# Edits to a minibinder against a Junduvirus TetR family transcriptional regulator

Target, a TetR family transcriptional regulator from Junduvirus (possibly a single domain): MTPVSYTNLNKLLLIRDIQDIAKTYINDDRSCRWIWKNKIADVYHIGYVTFMNYISVPSINAKIDEAIAKRESLNTKFKY

Starting binder: DEEEDEDENDRVIRTLFRRLLAAAERGDEEAFRKAIAALRKAAEGMPPEIRENVELLIAFGEKDFERHANGEFDDDDDDD

Predicted starting complex, target first:
């Protein structure tokens, strides 16, 4: 229901974890569907379409860095 | 409540990746190659980090296409 959101740092870290797993198994000559069924679905409890959306997110590291900088900006404001 | 800034690039890449995987699943080489070309074309105007992710997505699609085109298949239900 809710669109894929890239603003929650915890969500972005989850997406990167899933991308890293998928990247690992591409060297193991496994299909995208196989990776989801055998390595992702039971661990993260997500459907195939959600998995496909997550691995399609571009610039995940840049998005994480942006979210960290935003969080730090807010924290710095209050620390002073 | 308010949608976060969903990058238009994110949406374009997600849409094209879904088409890429659908073509791979049915073994449609012409549609598959067109989807790769579209992904690469769309990425030309995007930051280098996005282009790197696009190449990863293409690698996933190529694995799916190779296994389905060669007659290999998982015991998965079709998503049609």
């Amino acid at each position: 229901m809710t669109p894929v959101s890239y603003t929650n740092l915890n969500k972005l870290l989850l997406i990167r974890d899933i991308q890293d797993i998928a990247k690992t198994y591409i060297n193991d000559d496994r299909s995208c569907r196989w990776i989801w069924k055998n390595k992702i679905a039971d661990v993260y409890h997500i459907g195939y379409v959600t998995f496909m959306n997550y691995i399609s997110v571009p610039s995940i590291n840049a998005k994480i860095d942006e979210a960290i900088a935003k969080r730090e900006s807010l924290n710095t404001k209050f620390k002073y | 409540d308010e949608e976060e800034d969903e990058d238009e690039n994110d949406r374009v890449i997600r849409t094209l990746f879904r088409r890429l995987l659908a073509a791979a699943e049915r073994g449609d080489e012409e549609a598959f190659r067109k989807a790769i070309a579209a992904l690469r074309k769309a990425a030309e105007g995007m930051p280098p980090e996005i282009r790197e992710n696009v190449e990863l997505l293409i690698a996933f699609g190529e694995k799916d296409f190779e296994r389905h085109a060669n007659g290999e298949f998982d015991d998965d239900d079709d998503d049609d």

All structures and changes in binding described here were predicted by computation, and none was observed experimentally.

## E4P, F60D and D74E

This variant scored below the starting binder, which remained the template. The edits put proline into binder helix 1, replaced an aromatic ring in helix 3 with a carboxylate, and lengthened an acidic loop residue. Neither sequence was placed reliably on the target, so contacts could not explain the difference.

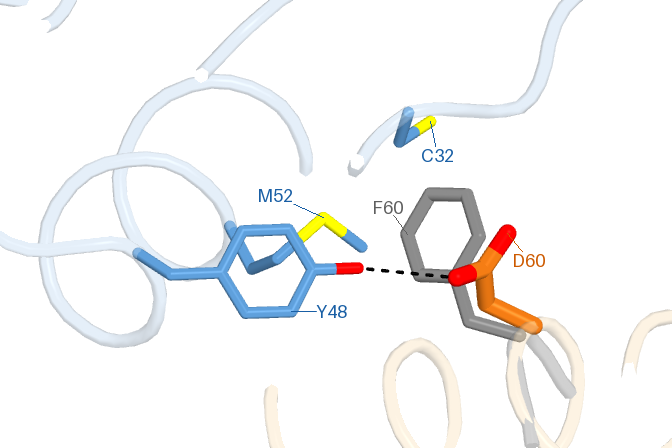
F60D near target Cys32, Tyr48 and Met52, with the old binder overlaid on the new pose; in close-ups the old side chain is gray, the new one orange and target residues blue. Throughout, dashed lines are the polar contacts of just the one model drawn; some don't hold up in repeat predictions, and the text doesn't count them.

## D10F and F60N

Combining D10F with F60N also gave an inferior score, and both were discarded. Helix 1 gained an aromatic side chain while helix 3 lost one to a small amide. The binding mode stayed uncertain, leaving the cause open.

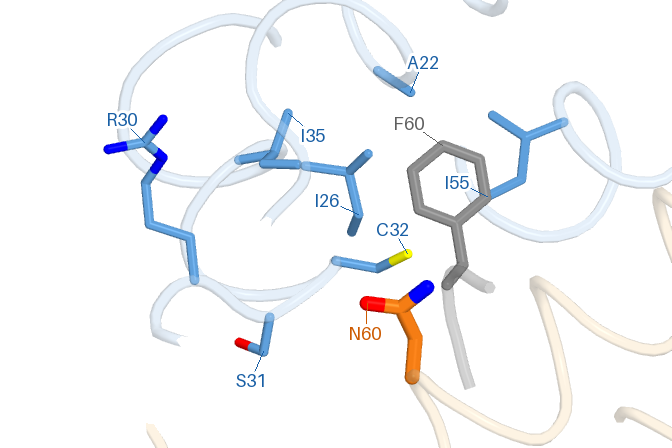
F60N with target Ala22, Ile26, Cys32 and Ile55.

## R18H

With R18H, the modelled interface improved, and this variant became the template. A defined pose emerged in which binder His18, in helix 1, packed against target Met52 and hydrogen-bonded to target Asn53. A compact ring offering both a flat face and polar nitrogens may suit this mixed surface better than a long, flexible arginine.

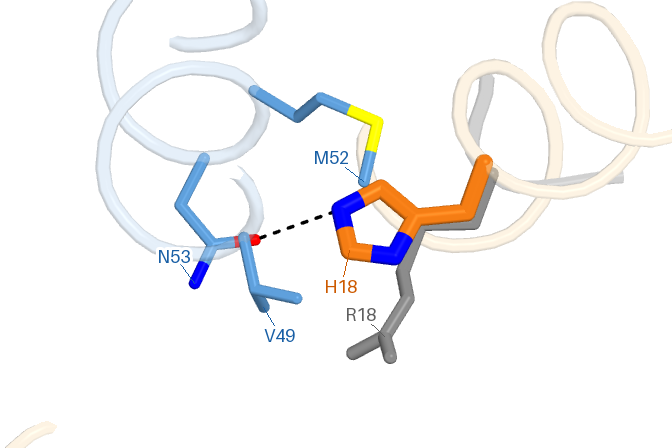
R18H with target Val49, Met52 and Asn53.

## R14S and D75E

The R14S and D75E variant scored below the template and was dropped. Binder Arg14, in helix 1, had rested against target Asn53, whereas loop residue Asp75 had no persistent partner. After the edits, the pose was no longer dependable. Shortening residue 14 was the likelier cause, although it was not tested alone.

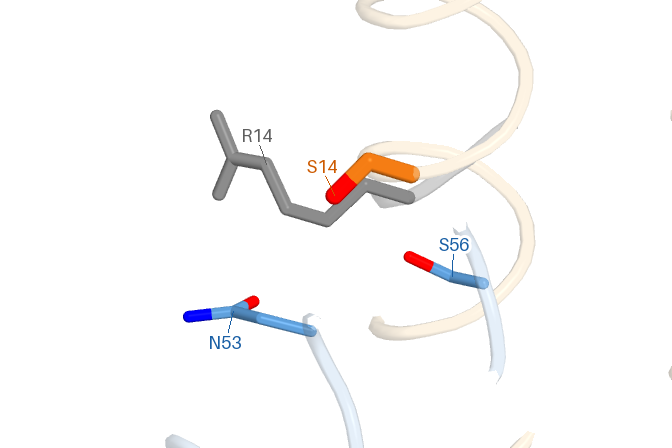
R14S with target Asn53 and Ser56.

## L56M

L56M left the score essentially unchanged and was not retained. In binder helix 3, Leu56 had packed against target Lys23, and methionine reached target Ile26 as well. The added nonpolar contact brought no evident advantage.

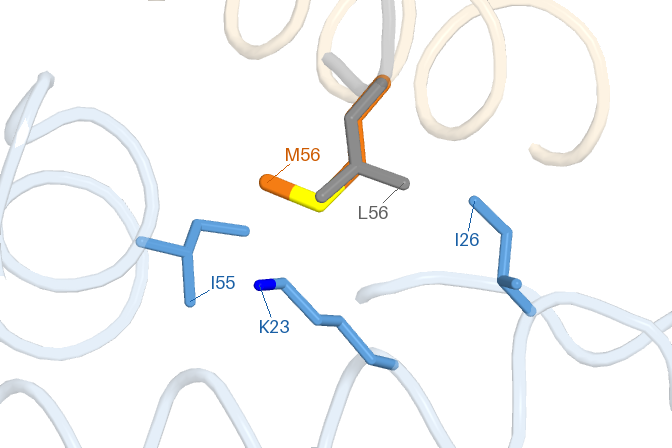
L56M with target Lys23, Ile26 and Ile55.

## N53H and K63R

Together, N53H and K63R in helix 3 greatly improved the modelled interface, and both entered the template. Binder Asn53 had simply packed on target Pro58. Histidine kept that contact, added packing on target Val57, and hydrogen-bonded to the backbone of target Ile55 and Val57. Its ring appeared well suited to the exposed peptide groups where this target helix gives way to a loop.

Binder Arg63 preserved the lysine's salt bridge to target Asp29 and packed against that residue in place of target Ile26. The richer contacts pointed toward His53, but the two contributions were not separated.

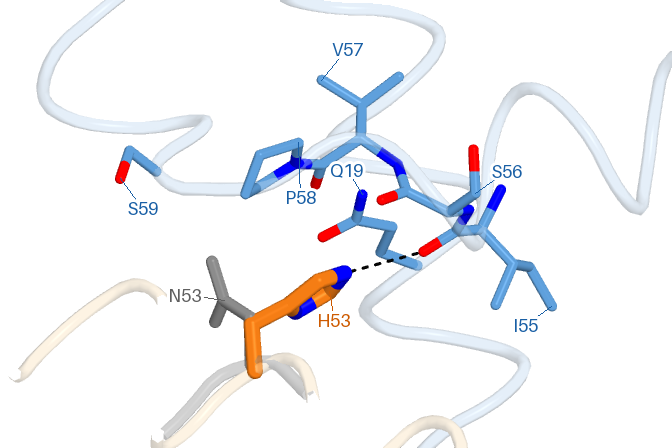
N53H with target Ile55, Ser56, Val57 and Pro58.

## F60R and D64R

The variant carrying F60R and D64R scored far below the template and was rejected. Binder Phe60 had occupied a hydrophobic patch formed by target Ala22, Ile26, Cys32 and Ile55. One helical turn away, binder Asp64 had packed on target Ser31 and Cys32 and hydrogen-bonded to the Cys32 backbone. With two arginines, no reliable pose remained. Placing a charge on the nonpolar patch and removing a hydrogen-bond acceptor could each have contributed.

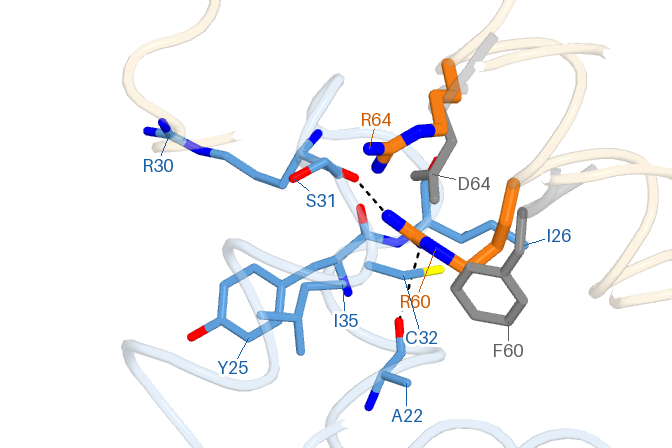
F60R and D64R with target Ala22, Ile26, Ser31 and Cys32.

## E25R and D77E

E25R with D77E scored about level with the template, which was kept. Binder Glu25, in helix 1, had formed a salt bridge with target Arg33, and the edit brought two positive charges together instead. In the binder's acidic tail, Asp77 had paired with target Arg30, whereas Glu77 only grazed target Arg33. The tolerance of both losses suggested that these ion pairs contributed little.

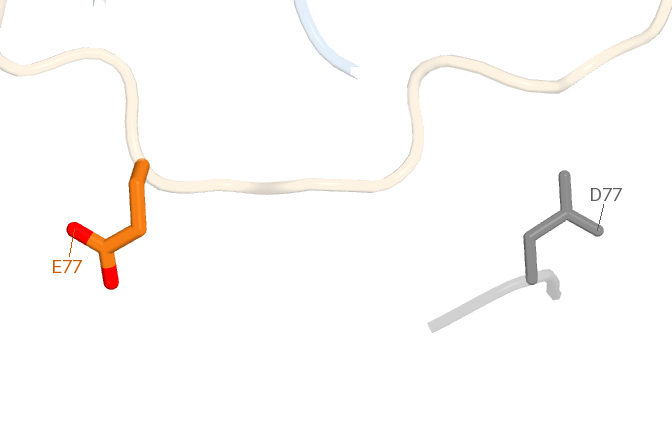
D77E, with the old binder overlaid on the new pose and no target residue close enough to draw.

## H53Q

The modelled interface deteriorated sharply with H53Q, so histidine stayed. Glutamine retained the hydrogen bond to the backbone of target Ile55, but lost the one to Val57 and the packing on target Val57 and Pro58. This single edit showed the importance of binder His53, whose rigid ring probably supplied a combination of packing and hydrogen-bond geometry that a flexible amide could not.

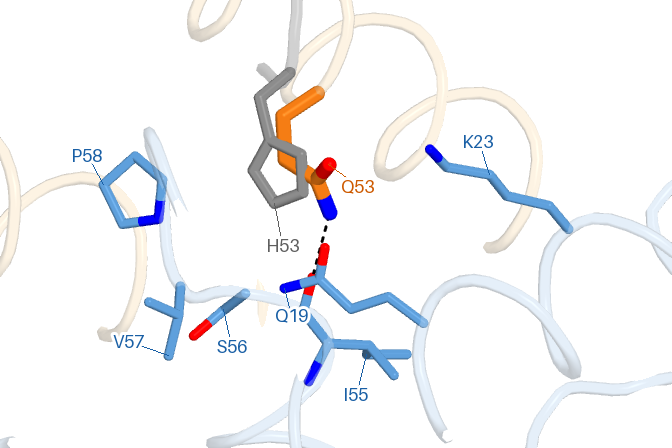
H53Q with target Ile55, Val57 and Pro58.

## A59E and R67K

A59E and R67K, both in helix 3, made no appreciable difference to the score and were not carried forward. Binder residue 59 touched target Ile26 as either alanine or glutamate. Binder Arg67 had hydrogen-bonded to the backbone of target Asp29 and packed on target Arg30 and Ser31, whereas lysine only packed on Asp29 and Ser31. The hydrogen bond therefore seemed dispensable.

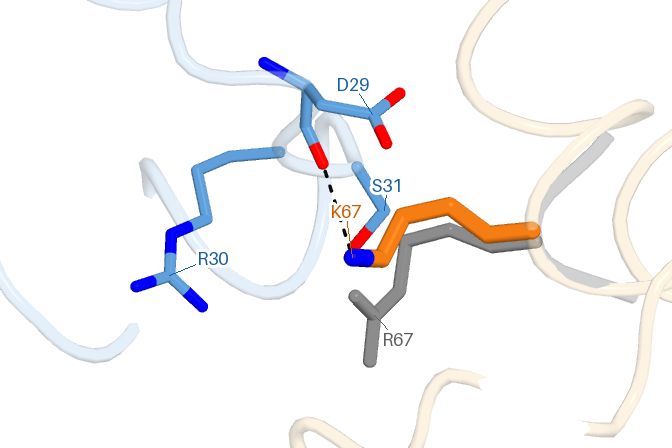
R67K with target Asp29, Arg30 and Ser31.

## I50F and H53V

By the score, I50F with H53V was far inferior, and the template was unchanged. Binder Ile50 and His53, neighbors on helix 3, had both contacted target Pro58, and the variant had no well-determined pose. Valine cannot form the histidine's side-chain hydrogen bonds to the target backbone, consistent with the sensitivity seen for H53Q. The bulkier Phe50 may also have crowded the proline.

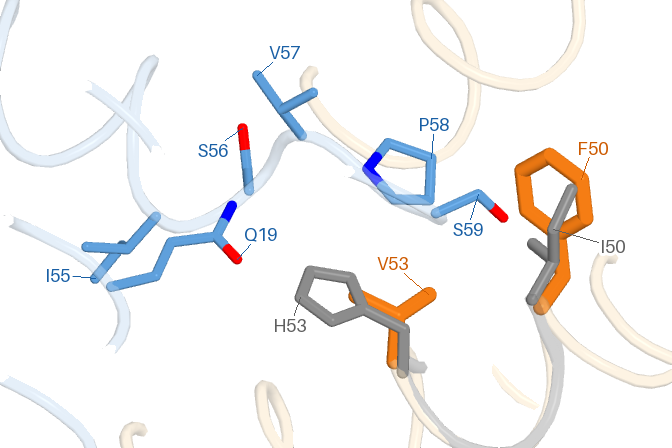
I50F and H53V with target Ile55, Val57 and Pro58.

## F60Y and R67L

The F60Y and R67L variant scored above the template and replaced it. Binder Tyr60 kept the phenylalanine's packing on target Ala22, Ile26, Cys32 and Ile55, and added a hydrogen bond to the backbone of target Lys23. Binder Leu67 gave up the arginine's hydrogen bond but lay against target Asp29, Arg30 and Ser31. Nearby, target Ile26 gained a contact with binder Leu56 and lost one with binder Ala59.

Adding a polar anchor while preserving the aromatic ring was a plausible source of the gain, though leucine's packing may also have helped.

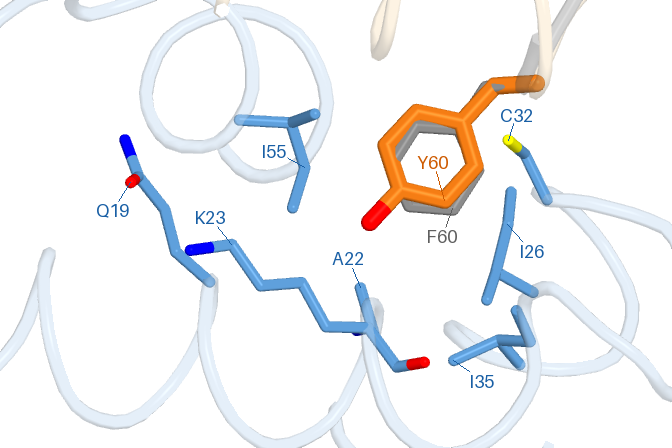
F60Y with target Ala22, Lys23, Ile26, Cys32 and Ile55.

## E2K, E25R and L56V

The score held roughly steady with E2K, E25R and L56V, and none was adopted. Binder residue 2 made no lasting target contact in either form. Binder Arg25 again replaced a salt bridge to target Arg33 with an encounter between like charges. The shorter binder Val56 only brushed target Lys23 and Ile26, while binder Ala59 regained its contact with Ile26. Together with L56M, this suggested some latitude in size at position 56.

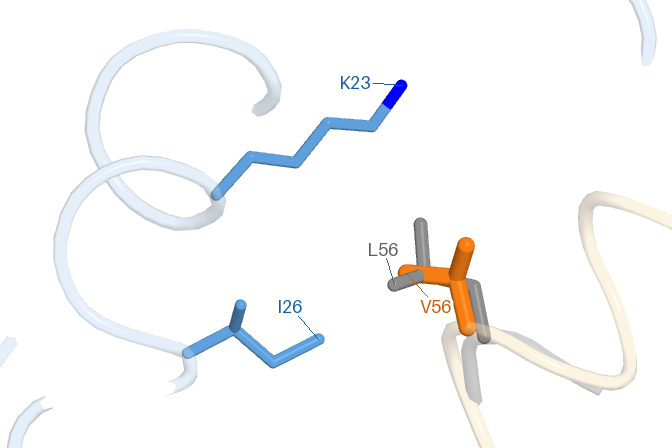
L56V with target Lys23 and Ile26.

## E2D, R14K and L57Y

With E2D, R14K and L57Y, the modelled interface deteriorated markedly, and the edits were discarded. Binder residue 2 still had no stable partner, and binder residue 14 moved from target Asn53 to Ser56. Binder Leu57, in helix 3, had packed on target Ile55 and Ser56. Tyrosine additionally reached target Pro58 and hydrogen-bonded to the backbone of target Ile55 and Val57.

The pose shifted, however. Binder Asp10 and Glu49 gained contacts with target Ser59, and binder His18 hydrogen-bonded to target Ser56. Meanwhile, binder His18 lost its packing on target Met52, binder Leu21 left target Cys32, and binder His53 lost its bond to target Ile55. The large tyrosine may have competed with His53 for the same backbone, although R14K could also have contributed. The new contacts evidently did not compensate for the disruption.

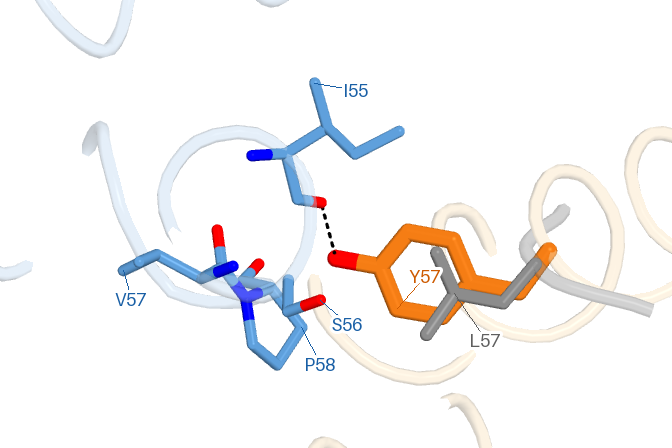
L57Y with target Ile55, Ser56, Val57 and Pro58.

## D5L

D5L scored on a par with the template and was not kept. Neither aspartate nor leucine engaged the target consistently from this early position in binder helix 1. A new contact elsewhere, between binder Phe73 and target Ser31, brought no clear benefit.

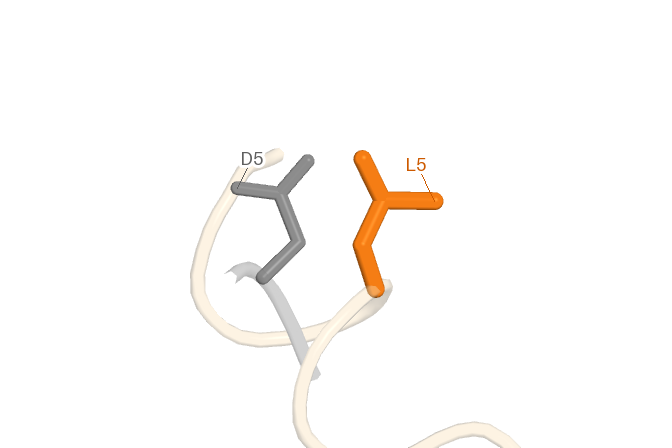
D5L, with no target residue close enough to draw.

## D1S, D5L and L21M

The combination of D1S, D5L and L21M was superior by the score and became the template. Binder residues 1 and 5 remained without steady target contacts. In helix 1, binder Met21 packed on target Cys32 and Met52, as leucine had, while binder Asp64 lost its packing on Cys32. Flexible methionine might fit better between these sulfur-containing side chains, and D5L alone had been neutral. However, the contacts did not explain the gain, and an effect of D1S or the reduced negative charge could not be excluded.

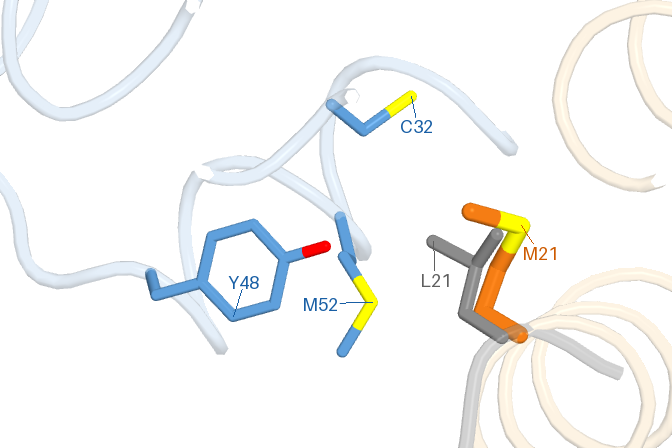
L21M with target Cys32, Tyr48 and Met52.

## Final design

The best design carried D1S, D5L, R18H, L21M, N53H, F60Y, K63R and R67L. It scored far above the starting binder and had a confidently predicted interface.

Final binder: SEEELEDENDRVIRTLFHRLMAAAERGDEEAFRKAIAALRKAAEGMPPEIREHVELLIAYGERDFELHANGEFDDDDDDD

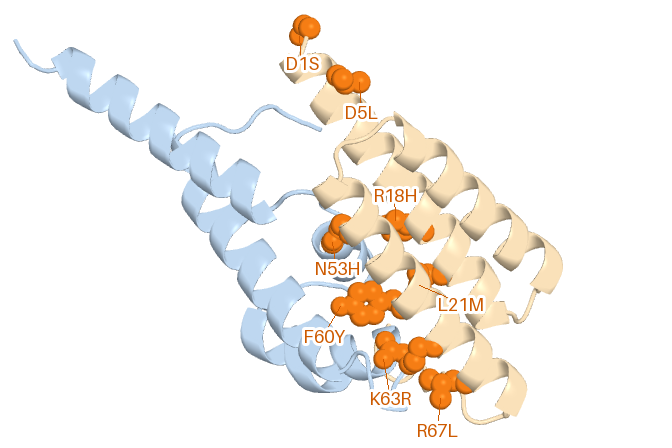
The final complex, with the target pale blue, the binder pale orange and side chains that differ from the start shown as orange spheres.

## What the predictions favored

The predictions favored an interface carried by binder helices 1 and 3. The clearest preference was for histidine at binder position 53, packing on target Val57 and Pro58 and hydrogen-bonding to the backbone from Ile55 to Val57. Position 60 suited an aromatic ring on the patch of target Ala22, Ile26, Cys32 and Ile55, with tyrosine also bonding to the Lys23 backbone. In helix 1, binder His18 combined packing on target Val49 and Met52 with a hydrogen bond to Asn53, while binder Phe17 and Met21 added nonpolar cover over target Met52.

Binder Arg63 and Asp64 supplied further backbone hydrogen bonds in the final model, to target Tyr25 and Arg30 and to target Cys32, respectively, with binder Leu67 packed alongside. Binder positions 25, 56, 59 and 77 appeared tolerant, and the salt bridges tested at 25 and 77 seemed expendable.

The predictions argued against glutamine at position 53. Less directly, because the edits came in combination, they also disfavored valine at 53, charged or small polar residues at 60, arginine at 64, replacement of Arg14, and bulky aromatics at 50 or 57 beside the histidine anchor.